The target is a VOC family protein from Alphaproteobacteria.

Target sequence: MSKIYHIAVKVPDVDKAKVFYKNLFGFEELKQSKVRDHTSCHLTDGVIDLAIIQYDSEDSPEAGLSGAGPCIHHFGVEVTDLESSHKQLKEMGCEILSKPGILPIKFRSPFGVVAEISPTGYFDTKHKNG

Starting minibinder sequence: GLEERIETLRSFFEQALEEIEEDEKLDEEQRRRFRRIRRRYERAKRRFGSISDEEILEMLFSLSVELDEIRGWD

This is the structural model for those sequences.
Amino acid sequence: MSKIYHIAVKVPDVDKAKVFYKNLFGFEELKQSKVRDHTSCHLTDGVIDLAIIQYDSEDSPEAGLSGAGPCIHHFGVEVTDLESSHKQLKEMGCEILSKPGILPIKFRSPFGVVAEISPTGYFDTKHKNG
Amino acid sequence: GLEERIETLRSFFEQALEEIEEDEKLDEEQRRRFRRIRRRYERAKRRFGSISDEEILEMLFSLSVELDEIRGWD
């Protein structure tokens, strides 16, 4: 059974937003890093990964996928059968946004909502700091 | 089971390697990191027969995360 493990919110200032969410809700900070054209801070409530994303600009390739300005940018689902789920995305009319082979697989539903699929365990590995 | 998951992840990772190798927009640092990841994967493949399926899966996940981090995606 697939499970939602990830929500990404787009913000103008990741350092201010993370302090806001940590103070208000007591979320634990897992990791902050610069990846490509954005800075991401991952918070958790122990179940869900909440990514707070600051893009370098609104002109960044992925910044506008869910509209301009602050928003819920996308959510992520861990799937038990990645190959089957990937095939079903295409069969159900989703637009695949990520390049072939790249994980997570980012897609837009026929209704325009951006989400991702990842294999079970991927997010745990992504957040390890060796 | 784990064997099928590993086969799927290997297929995805190798497809990603081909995609990035053909990407003319990578700068010199990104190309250097890509080549390092590729070499690590080739060396790791030689060990797949001698380590557990769980270890193989974790290595593939780690390599996939690193690959995602070095390539700016369109």
């Amino acid at each position: 059974m697939s499970k939602i493990y990830h929500i990404a919110v787009k913000v103008p200032d990741v350092d201010k937003a993370k302090v806001f969410y940590k103070n208000l809700f007591g979320f634990e900070e897992l990791k902050q890093s610069k990846v490509r054209d954005h800075t991401s801070c991952h918070l958790t409530d122990g179940v869900i990964d909440l990514a707070i994303i600051q893009y370098d600009s609104e002109d960044s390739p992925e910044a506008g996928l869910s509209g301009a300005g602050p928003c819920i940018h996308h959510f992520g689902v861990e799937v038990t059968d990645l190959e089957s789920s990937h095939k079903q995305l295409k069969e159900m009319g989703c637009e695949i946004l990520s390049k072939p082979g790249i994980l997570p697989i980012k897609f837009r539903s026929p209704f325009g909502v951006v989400a991702e699929i990842s294999p079970t365990g991927y997010f745990d590995t992504k957040h390890k700091n060796g | 089971g784990l064997e099928e998951r590993i086969e799927t992840l290997r297929s995805f990772f190798e497809q990603a390697l081909e995609e990035i190798e053909e990407d003319e927009k990578l700068d010199e640092e990104q190309r250097r990191r890509f080549r390092r990841i590729r070499r690590r994967y080739e060396r790791a493949k030689r060990r797949f027969g001698s380590i557990s399926d769980e270890e193989i899966l974790e290595m593939l996940f780690s390599l996939s995360v690193e690959l995602d981090e070095i390539r700016g995606w369109d």

Every structure and binding outcome here comes from prediction, and none has been measured.

## Variant 1: Arg71Glu

Is predicted binding increased, decreased or unchanged by the binder mutation Arg71Glu?

Increased. In the binder's third helix, Arg71 holds a positive charge close to the target's Lys99. Glu71 instead rests against target Lys99 and Ile102 and makes a backbone hydrogen bond with target Arg36, while binder Trp73 gains contact with target Glu62 and Lys106. Relief of charge repulsion is the likely benefit. This variant becomes the working design.

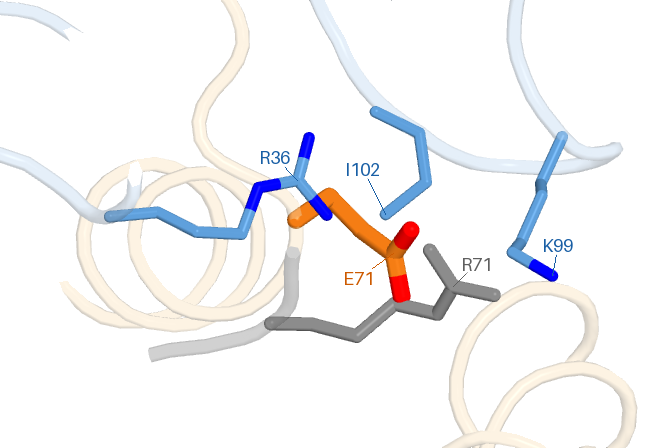
Arg71Glu, with the old side chain in gray, the new one in orange, and target Arg36, Lys99 and Ile102 in blue. Only one of the repeated predictions is pictured each time, with dashes for its possible hydrogen bonds; a bond that most other predictions lack is treated as absent in the text.

## Variant 2: Phe12Ile

What is the verdict on Phe12Ile: a help, a hindrance or neither?

A major hindrance to predicted binding. From the binder's first helix, Phe12 spans target Leu82, His86, Gly101 and Ile105, of which isoleucine keeps only Gly101. The shorter, branched side chain probably cannot cover the patch as a ring does, and new contacts from binder Thr8 and Ile20 do not compensate. The working design keeps Phe12.

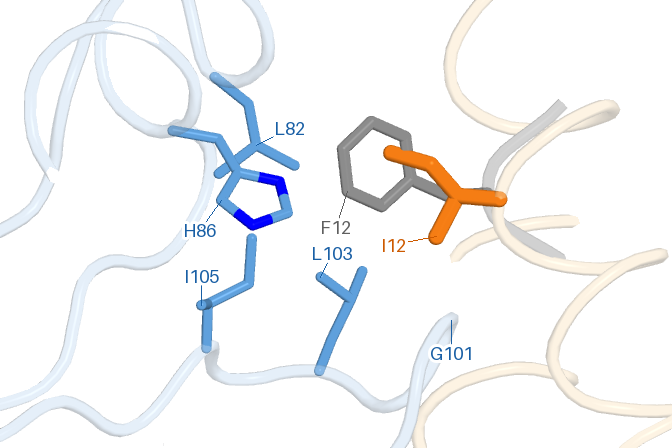
Phe12Ile beside target Leu82, His86, Gly101, Leu103 and Ile105.

## Variant 3: Gln15Ile/Asp74Gln

How does Gln15Ile/Asp74Gln rate: helps, hurts or neutral?

Neutral, as modelled. In the first helix, binder Ile15 keeps glutamine's contact with target Pro100 and adds Gly101. At the binder's tail, Asp74 has hydrogen bonds to target Ser40 and His74 and a salt bridge to Lys126; its replacement touches target Ile53 and hydrogen-bonds to Tyr55 and Glu62. The tail may simply trade one set of partners for a comparable one. Neither mutation is adopted here.

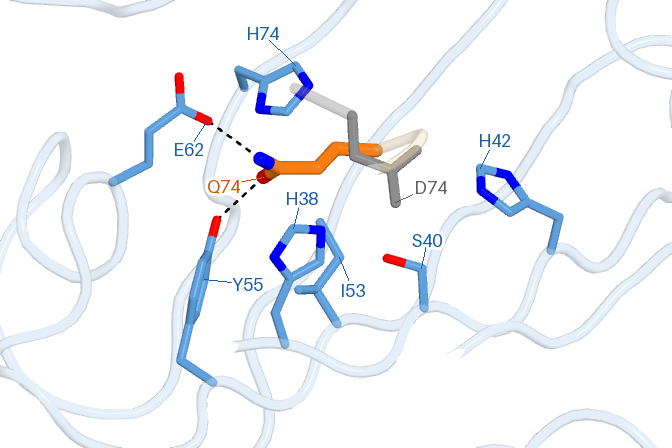
Asp74Gln among target residues including Ser40, Ile53, Tyr55, Glu62 and His74.

## Variant 4: Ala16Met/Ser62Asn

Does Ala16Met/Ser62Asn leave computed binding increased, decreased or unchanged?

Sharply decreased. In the working design, Ala16 of the first helix nestles against target Gly101 and Ile102, and Ser62 of the third helix hydrogen-bonds to target Asn129. The variant cannot be placed reliably on the target, so its contacts are unknown. Methionine may be too large for such a close approach, though either mutation could be responsible. Both are dropped.

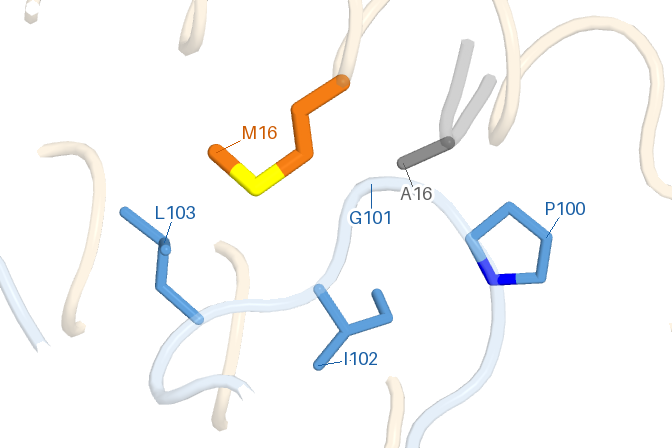
Ala16Met next to target Pro100, Gly101, Ile102 and Leu103.

## Variant 5: Glu71Arg/Gly72Asn

Would you call Glu71Arg/Gly72Asn a help, a hindrance or neither?

A severe hindrance in the prediction, which yields no trustworthy bound arrangement. Binder Glu71, which meets target Arg36, Lys99 and Ile102, reverts to arginine, presumably restoring the repulsion. Binder Gly72 only grazes target Val35, Arg36 and His38, but may give its loop a flexibility that asparagine lacks. The two effects cannot be separated, and the working design stands.

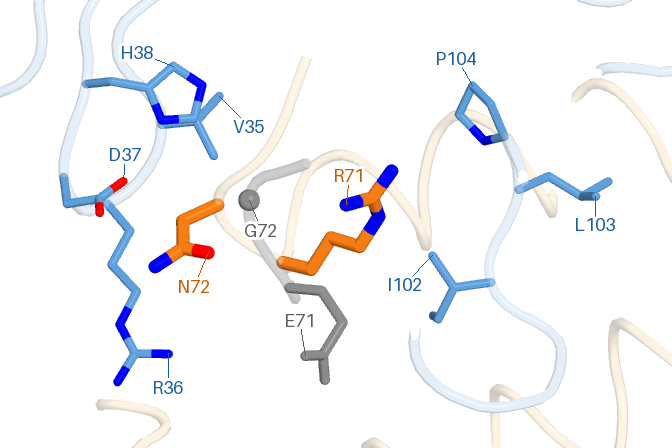
Glu71Arg/Gly72Asn near target Val35, Arg36, His38 and Ile102.

## Variant 6: Glu19Val

Does Glu19Val help, hurt or come out neutral?

It comes out neutral for predicted binding. Glu19, in the binder's first helix, lies against target Pro100, and valine touches both that proline and target Lys99. The contact seems to need only some side-chain surface, with little role for the negative charge. The working design retains Glu19.

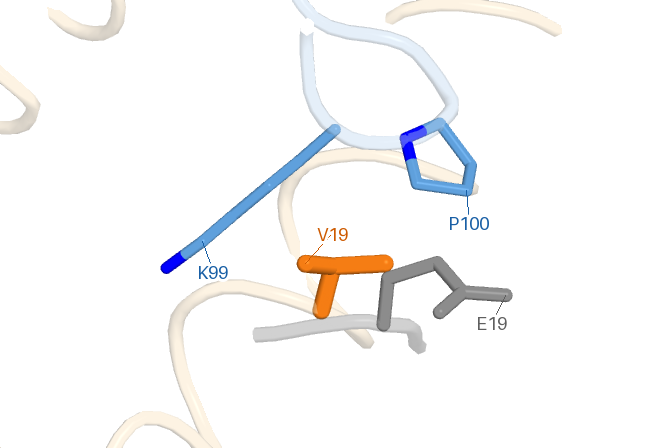
Glu19Val alongside target Lys99 and Pro100.

## Variant 7: Phe12Tyr/Ile70Val

With Phe12Tyr/Ile70Val, is expected binding increased, decreased or unchanged?

Increased. Binder Tyr12 preserves the ring's contacts with target Leu82, His86, Gly101 and Ile105, reaches Glu83 and hydrogen-bonds to His86. Binder Thr8 also gains a hydrogen bond to target Glu83. Position 70, in the binder's third helix, hardly reaches target Arg36 with either side chain. The contacts suggest that tyrosine suits a nonpolar patch with a polar rim, although neither mutation is tested alone. Both enter the working design.

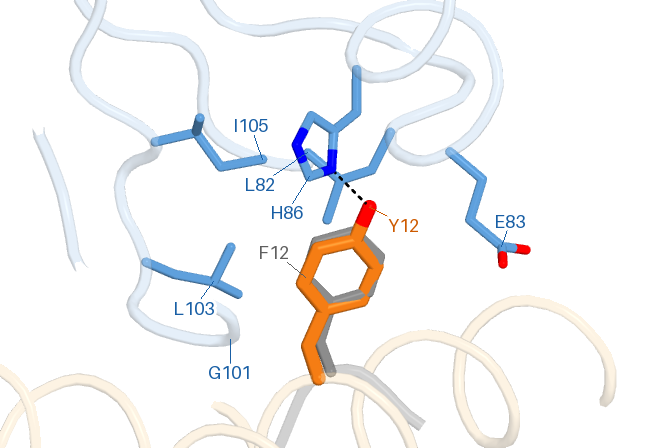
Phe12Tyr with target Leu82, Glu83, His86, Gly101, Leu103 and Ile105.

## Variant 8: Ala16Met/Asp23Tyr

Is Ala16Met/Asp23Tyr a help, a hindrance or neither for binding the target?

A large predicted hindrance. Methionine again replaces the binder's small Ala16 beside target Gly101 and Ile102, while tyrosine removes the charge that lets binder loop residue Asp23 pair with target Lys99. Crowding and the lost salt bridge are both plausible causes, but the binder's position is too uncertain to show either. The pair is discarded.

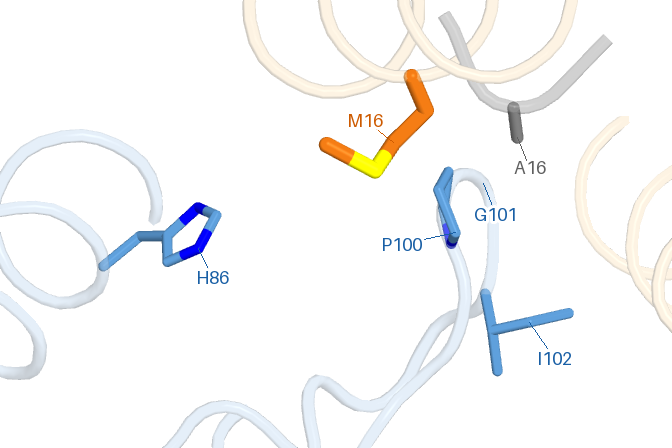
Ala16Met near target His86, Pro100, Gly101 and Ile102.

## Variant 9: Asp74Glu

How would you rate Asp74Glu: helpful, harmful or neutral?

Neutral, by the computation. In the current working design, Asp74 has no stable partner on the target. The longer glutamate touches target His38 and Ile53, hydrogen-bonds to His42 and makes backbone hydrogen bonds with target His74 and Lys106. These additions do not explain the flat result; perhaps a mobile chain end holds them only loosely. Binder Asp74 stays.

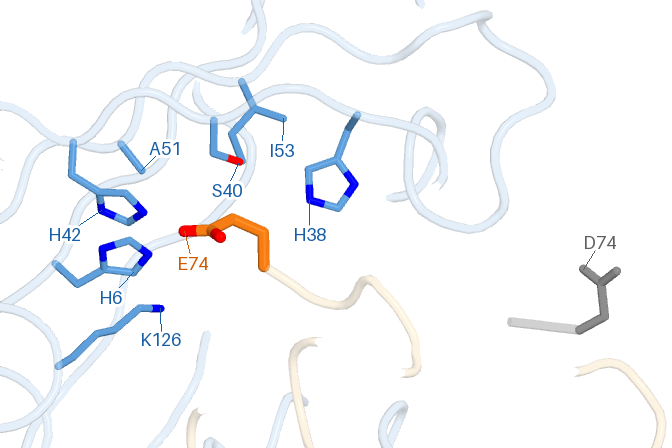
Asp74Glu, with the old binder laid onto the new pose, near target His38, Ser40, His42, Ile53 and Lys126.

## Variant 10: Ala16Leu/Leu67Arg

Is modelled binding increased, decreased or unchanged after Ala16Leu/Leu67Arg?

Greatly decreased, and no dependable complex emerges. Binder Ala16 sits against target Gly101 and Ile102, and binder Leu67, in the third helix, skims that same isoleucine. Leucine at position 16 may crowd the target loop, as suspected for methionine, while arginine may put a charge beside nonpolar surface. Neither is carried forward.

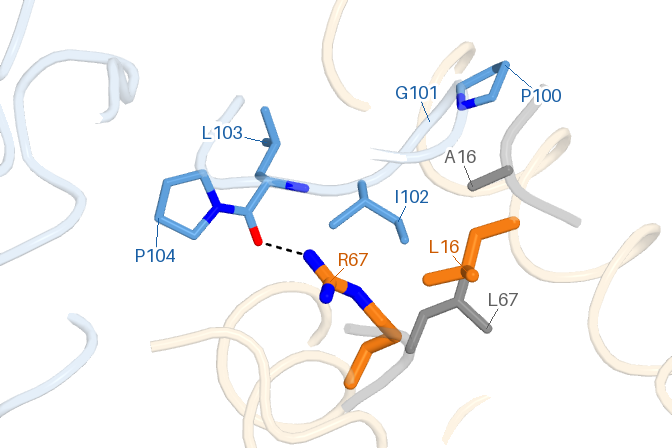
Ala16Leu/Leu67Arg beside the target stretch from Pro100 to Pro104.

## Variant 11: Gln15Ile

What is your verdict on Gln15Ile alone: a help, a hindrance or neither?

Neither, really, in the prediction. Binder Gln15 contacts target Pro100, and isoleucine extends that contact to Gly101. A nonpolar side chain appears to fit this loop, but the extra contact brings no clear benefit by itself. The working design remains as it is.

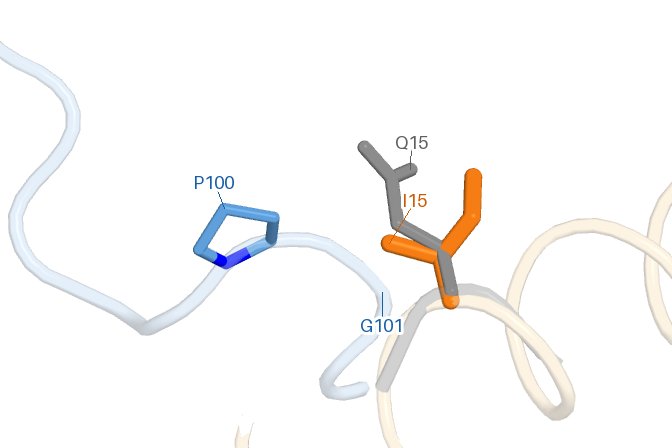
Gln15Ile next to target Pro100 and Gly101.

## Variant 12: Thr8Arg/Ala16Met

Does Thr8Arg/Ala16Met help, hurt or make no difference?

It badly hurts predicted binding, leaving the binder's placement unresolved. Arginine replaces first-helix Thr8, which hydrogen-bonds to target Glu83, and methionine adds bulk where binder Ala16 meets target Gly101 and Ile102. Each variant enlarging position 16 fares far worse, which suggests a tight space, though each also carries another mutation. This pair is rejected.

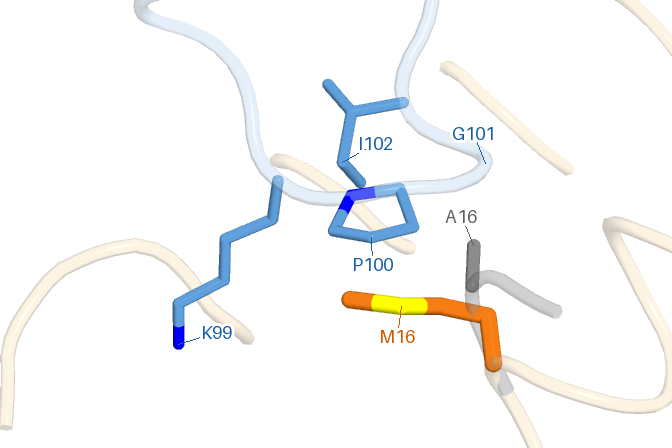
Ala16Met with target Lys99, Pro100, Gly101 and Ile102.

## Variant 13: Leu67Ile/Trp73Phe

Would you class predicted binding with Leu67Ile/Trp73Phe as increased, decreased or unchanged?

Unchanged. Leucine and isoleucine at binder position 67 both just brush target Ile102. In the binder's tail, Phe73 lies against target Pro61 and Glu62 as tryptophan does, so the smaller ring appears sufficient. Binder Asp68 picks up target Leu103 without evident benefit. The working design takes neither mutation.

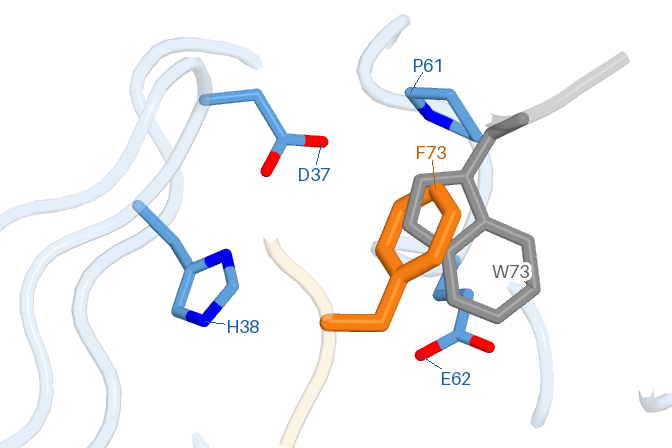
Trp73Phe, with the old binder laid onto the new pose, near target Asp37, His38, Pro61 and Glu62.

## Variant 14: Gln15Ile/Phe61Leu

Could you judge Gln15Ile/Phe61Leu: a help, a hindrance or neither?

A help to computed binding. Binder Ile15 again adds target Gly101 to its contact with Pro100. In the third helix, binder Leu61 keeps phenylalanine's contacts with target Pro119, Gly121 and Thr125 but gives up Tyr122. Binder Leu9, Ile20 and Asp68 now reach target Pro119, Ile102 and Leu103, respectively.

Since Gln15Ile alone is neutral, the gain points to Phe61Leu, by itself or in combination with it. The smaller side chain may let the helices settle closer to the target. Both mutations join the working design.

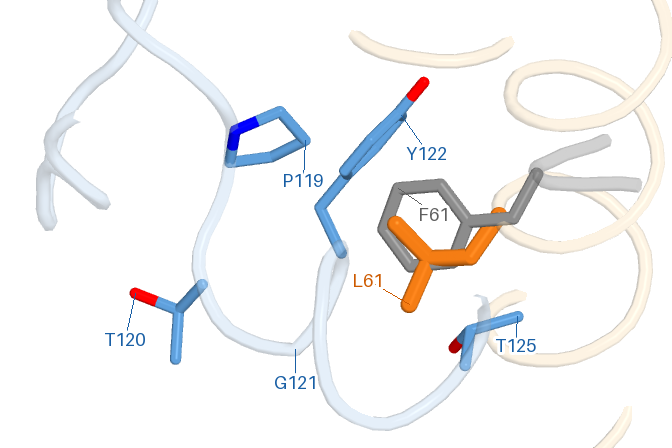
Phe61Leu beside target Pro119, Thr120, Gly121, Tyr122 and Thr125.

## Variant 15: Leu61Thr/Ser64Met

How does Leu61Thr/Ser64Met rate: helps, hurts or neutral?

It hurts, according to the prediction. Binder Thr61 touches target Tyr122 and Thr125 but loses leucine's hold on Pro119 and Gly121. One helical turn along, binder Met64 meets target Leu103, which serine scarcely reaches, while binder Asp68 loses it. Threonine may be too small and polar for its patch, or methionine may disturb the fit. Both are set aside.

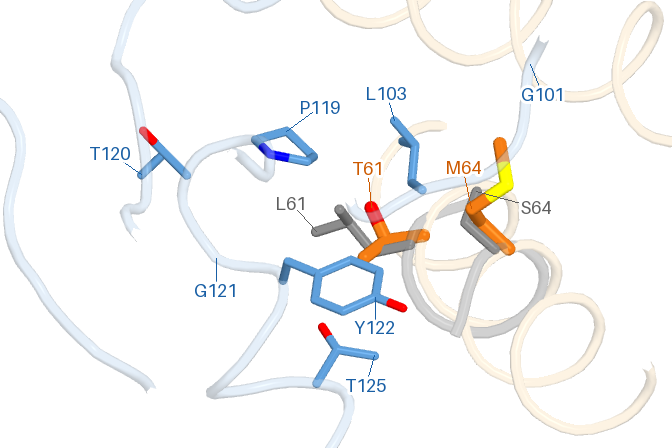
Leu61Thr/Ser64Met near target Leu103, Pro119, Gly121, Tyr122 and Thr125.

## Variant 16: Ser62Asn/Val65Trp

Does Ser62Asn/Val65Trp leave expected binding increased, decreased or unchanged?

Unchanged. Binder position 62 stays at the margin of the interface. In the third helix, binder Val65 contacts target Tyr122 and Lys126, whereas tryptophan spreads over target His42, Tyr122, Phe123 and Lys128. Among other shifts, binder Gly72 loses its backbone hydrogen bond to target His38, and binder Asp74 its salt bridge to target Lys126. Gains and losses may cancel, and the pair is not kept.

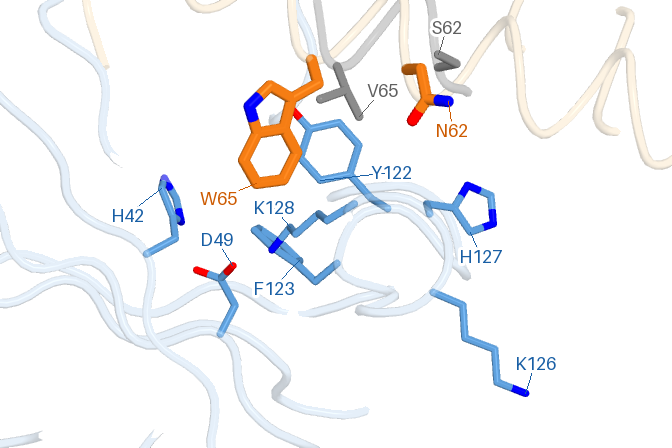
Ser62Asn/Val65Trp among target His42, Tyr122, Phe123, Lys126, His127 and Lys128.

## Variant 17: Glu58Leu

Is Glu58Leu a help, a hindrance or neither?

Neither, as modelled. Glu58, in the binder's third helix, forms a salt bridge with target Lys128, while leucine makes only glancing contact with target Thr125. Binder Ile20, Glu71 and Trp73 also shed contacts. The losses do not account for the even outcome, although salt bridges exposed to water often contribute little. The working design keeps Glu58.

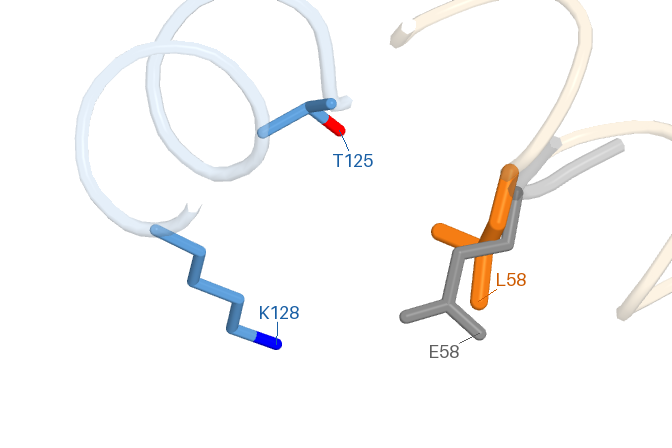
Glu58Leu alongside target Thr125 and Lys128.

## Variant 18: Arg5Glu/Ser64Gln

Would you rate Arg5Glu/Ser64Gln as helpful, harmful or neutral?

Harmful to predicted binding. Arg5, in the binder's first helix, hydrogen-bonds to the backbone of target Thr120; glutamate loses that bond and merely skims target Thr80. Binder Gln64 reaches farther than serine, contacting target Leu103 and hydrogen-bonding to the Gly101 backbone. Other contacts appear too, but binder Glu71 loses its links to target Arg36 and Lys99. The losses seem to outweigh the gains, though neither mutation can be singled out. Both are dropped.

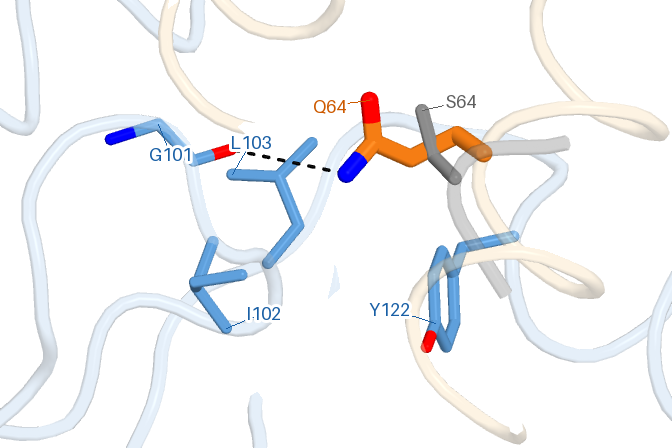
Ser64Gln with target Gly101, Ile102, Leu103 and Tyr122.

## The resulting design

Which design is best overall?

Variant 14, which carries Phe12Tyr/Gln15Ile/Phe61Leu/Ile70Val/Arg71Glu relative to the start. It is predicted to bind far better than the starting design, and its interface is modelled with confidence.

Final sequence: GLEERIETLRSYFEIALEEIEEDEKLDEEQRRRFRRIRRRYERAKRRFGSISDEEILEMLLSLSVELDEVEGWD

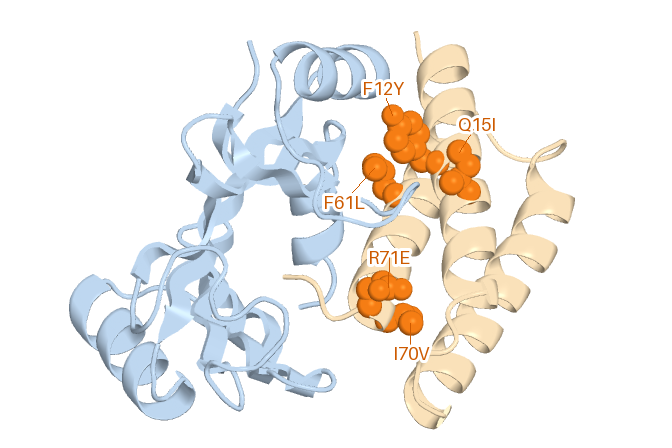
The whole final complex, with the target in pale blue, the binder in pale orange and the side chains that differ from the start as orange spheres.

What does this target want from a binder?

On the binder's first helix, the predictions favor an aromatic ring at position 12 to cover target Leu82, His86 and Gly101, with tyrosine also offering a hydrogen bond. They favor keeping alanine at position 16, close against target Gly101 and Ile102. Binder Arg5 and Thr8 supply hydrogen bonds to target Thr120 and Glu83, while positions 15 and 19 accept polar or nonpolar side chains.

On the third helix, they favor a medium-sized nonpolar residue, leucine, at position 61 against target Pro119 and Gly121, and glutamate at position 71 beside target Lys99. Binder positions 58 and 65 and tail positions 73 and 74 tolerate the replacements tried, and extra contacts there bring no clear predicted gain.

The predictions argue against a positive charge at binder position 71 and against losing the ring at 12. On the less direct evidence of paired mutations, they also discourage bulk at 16, a small polar residue at 61, a longer side chain at 64 and charge reversal at 5.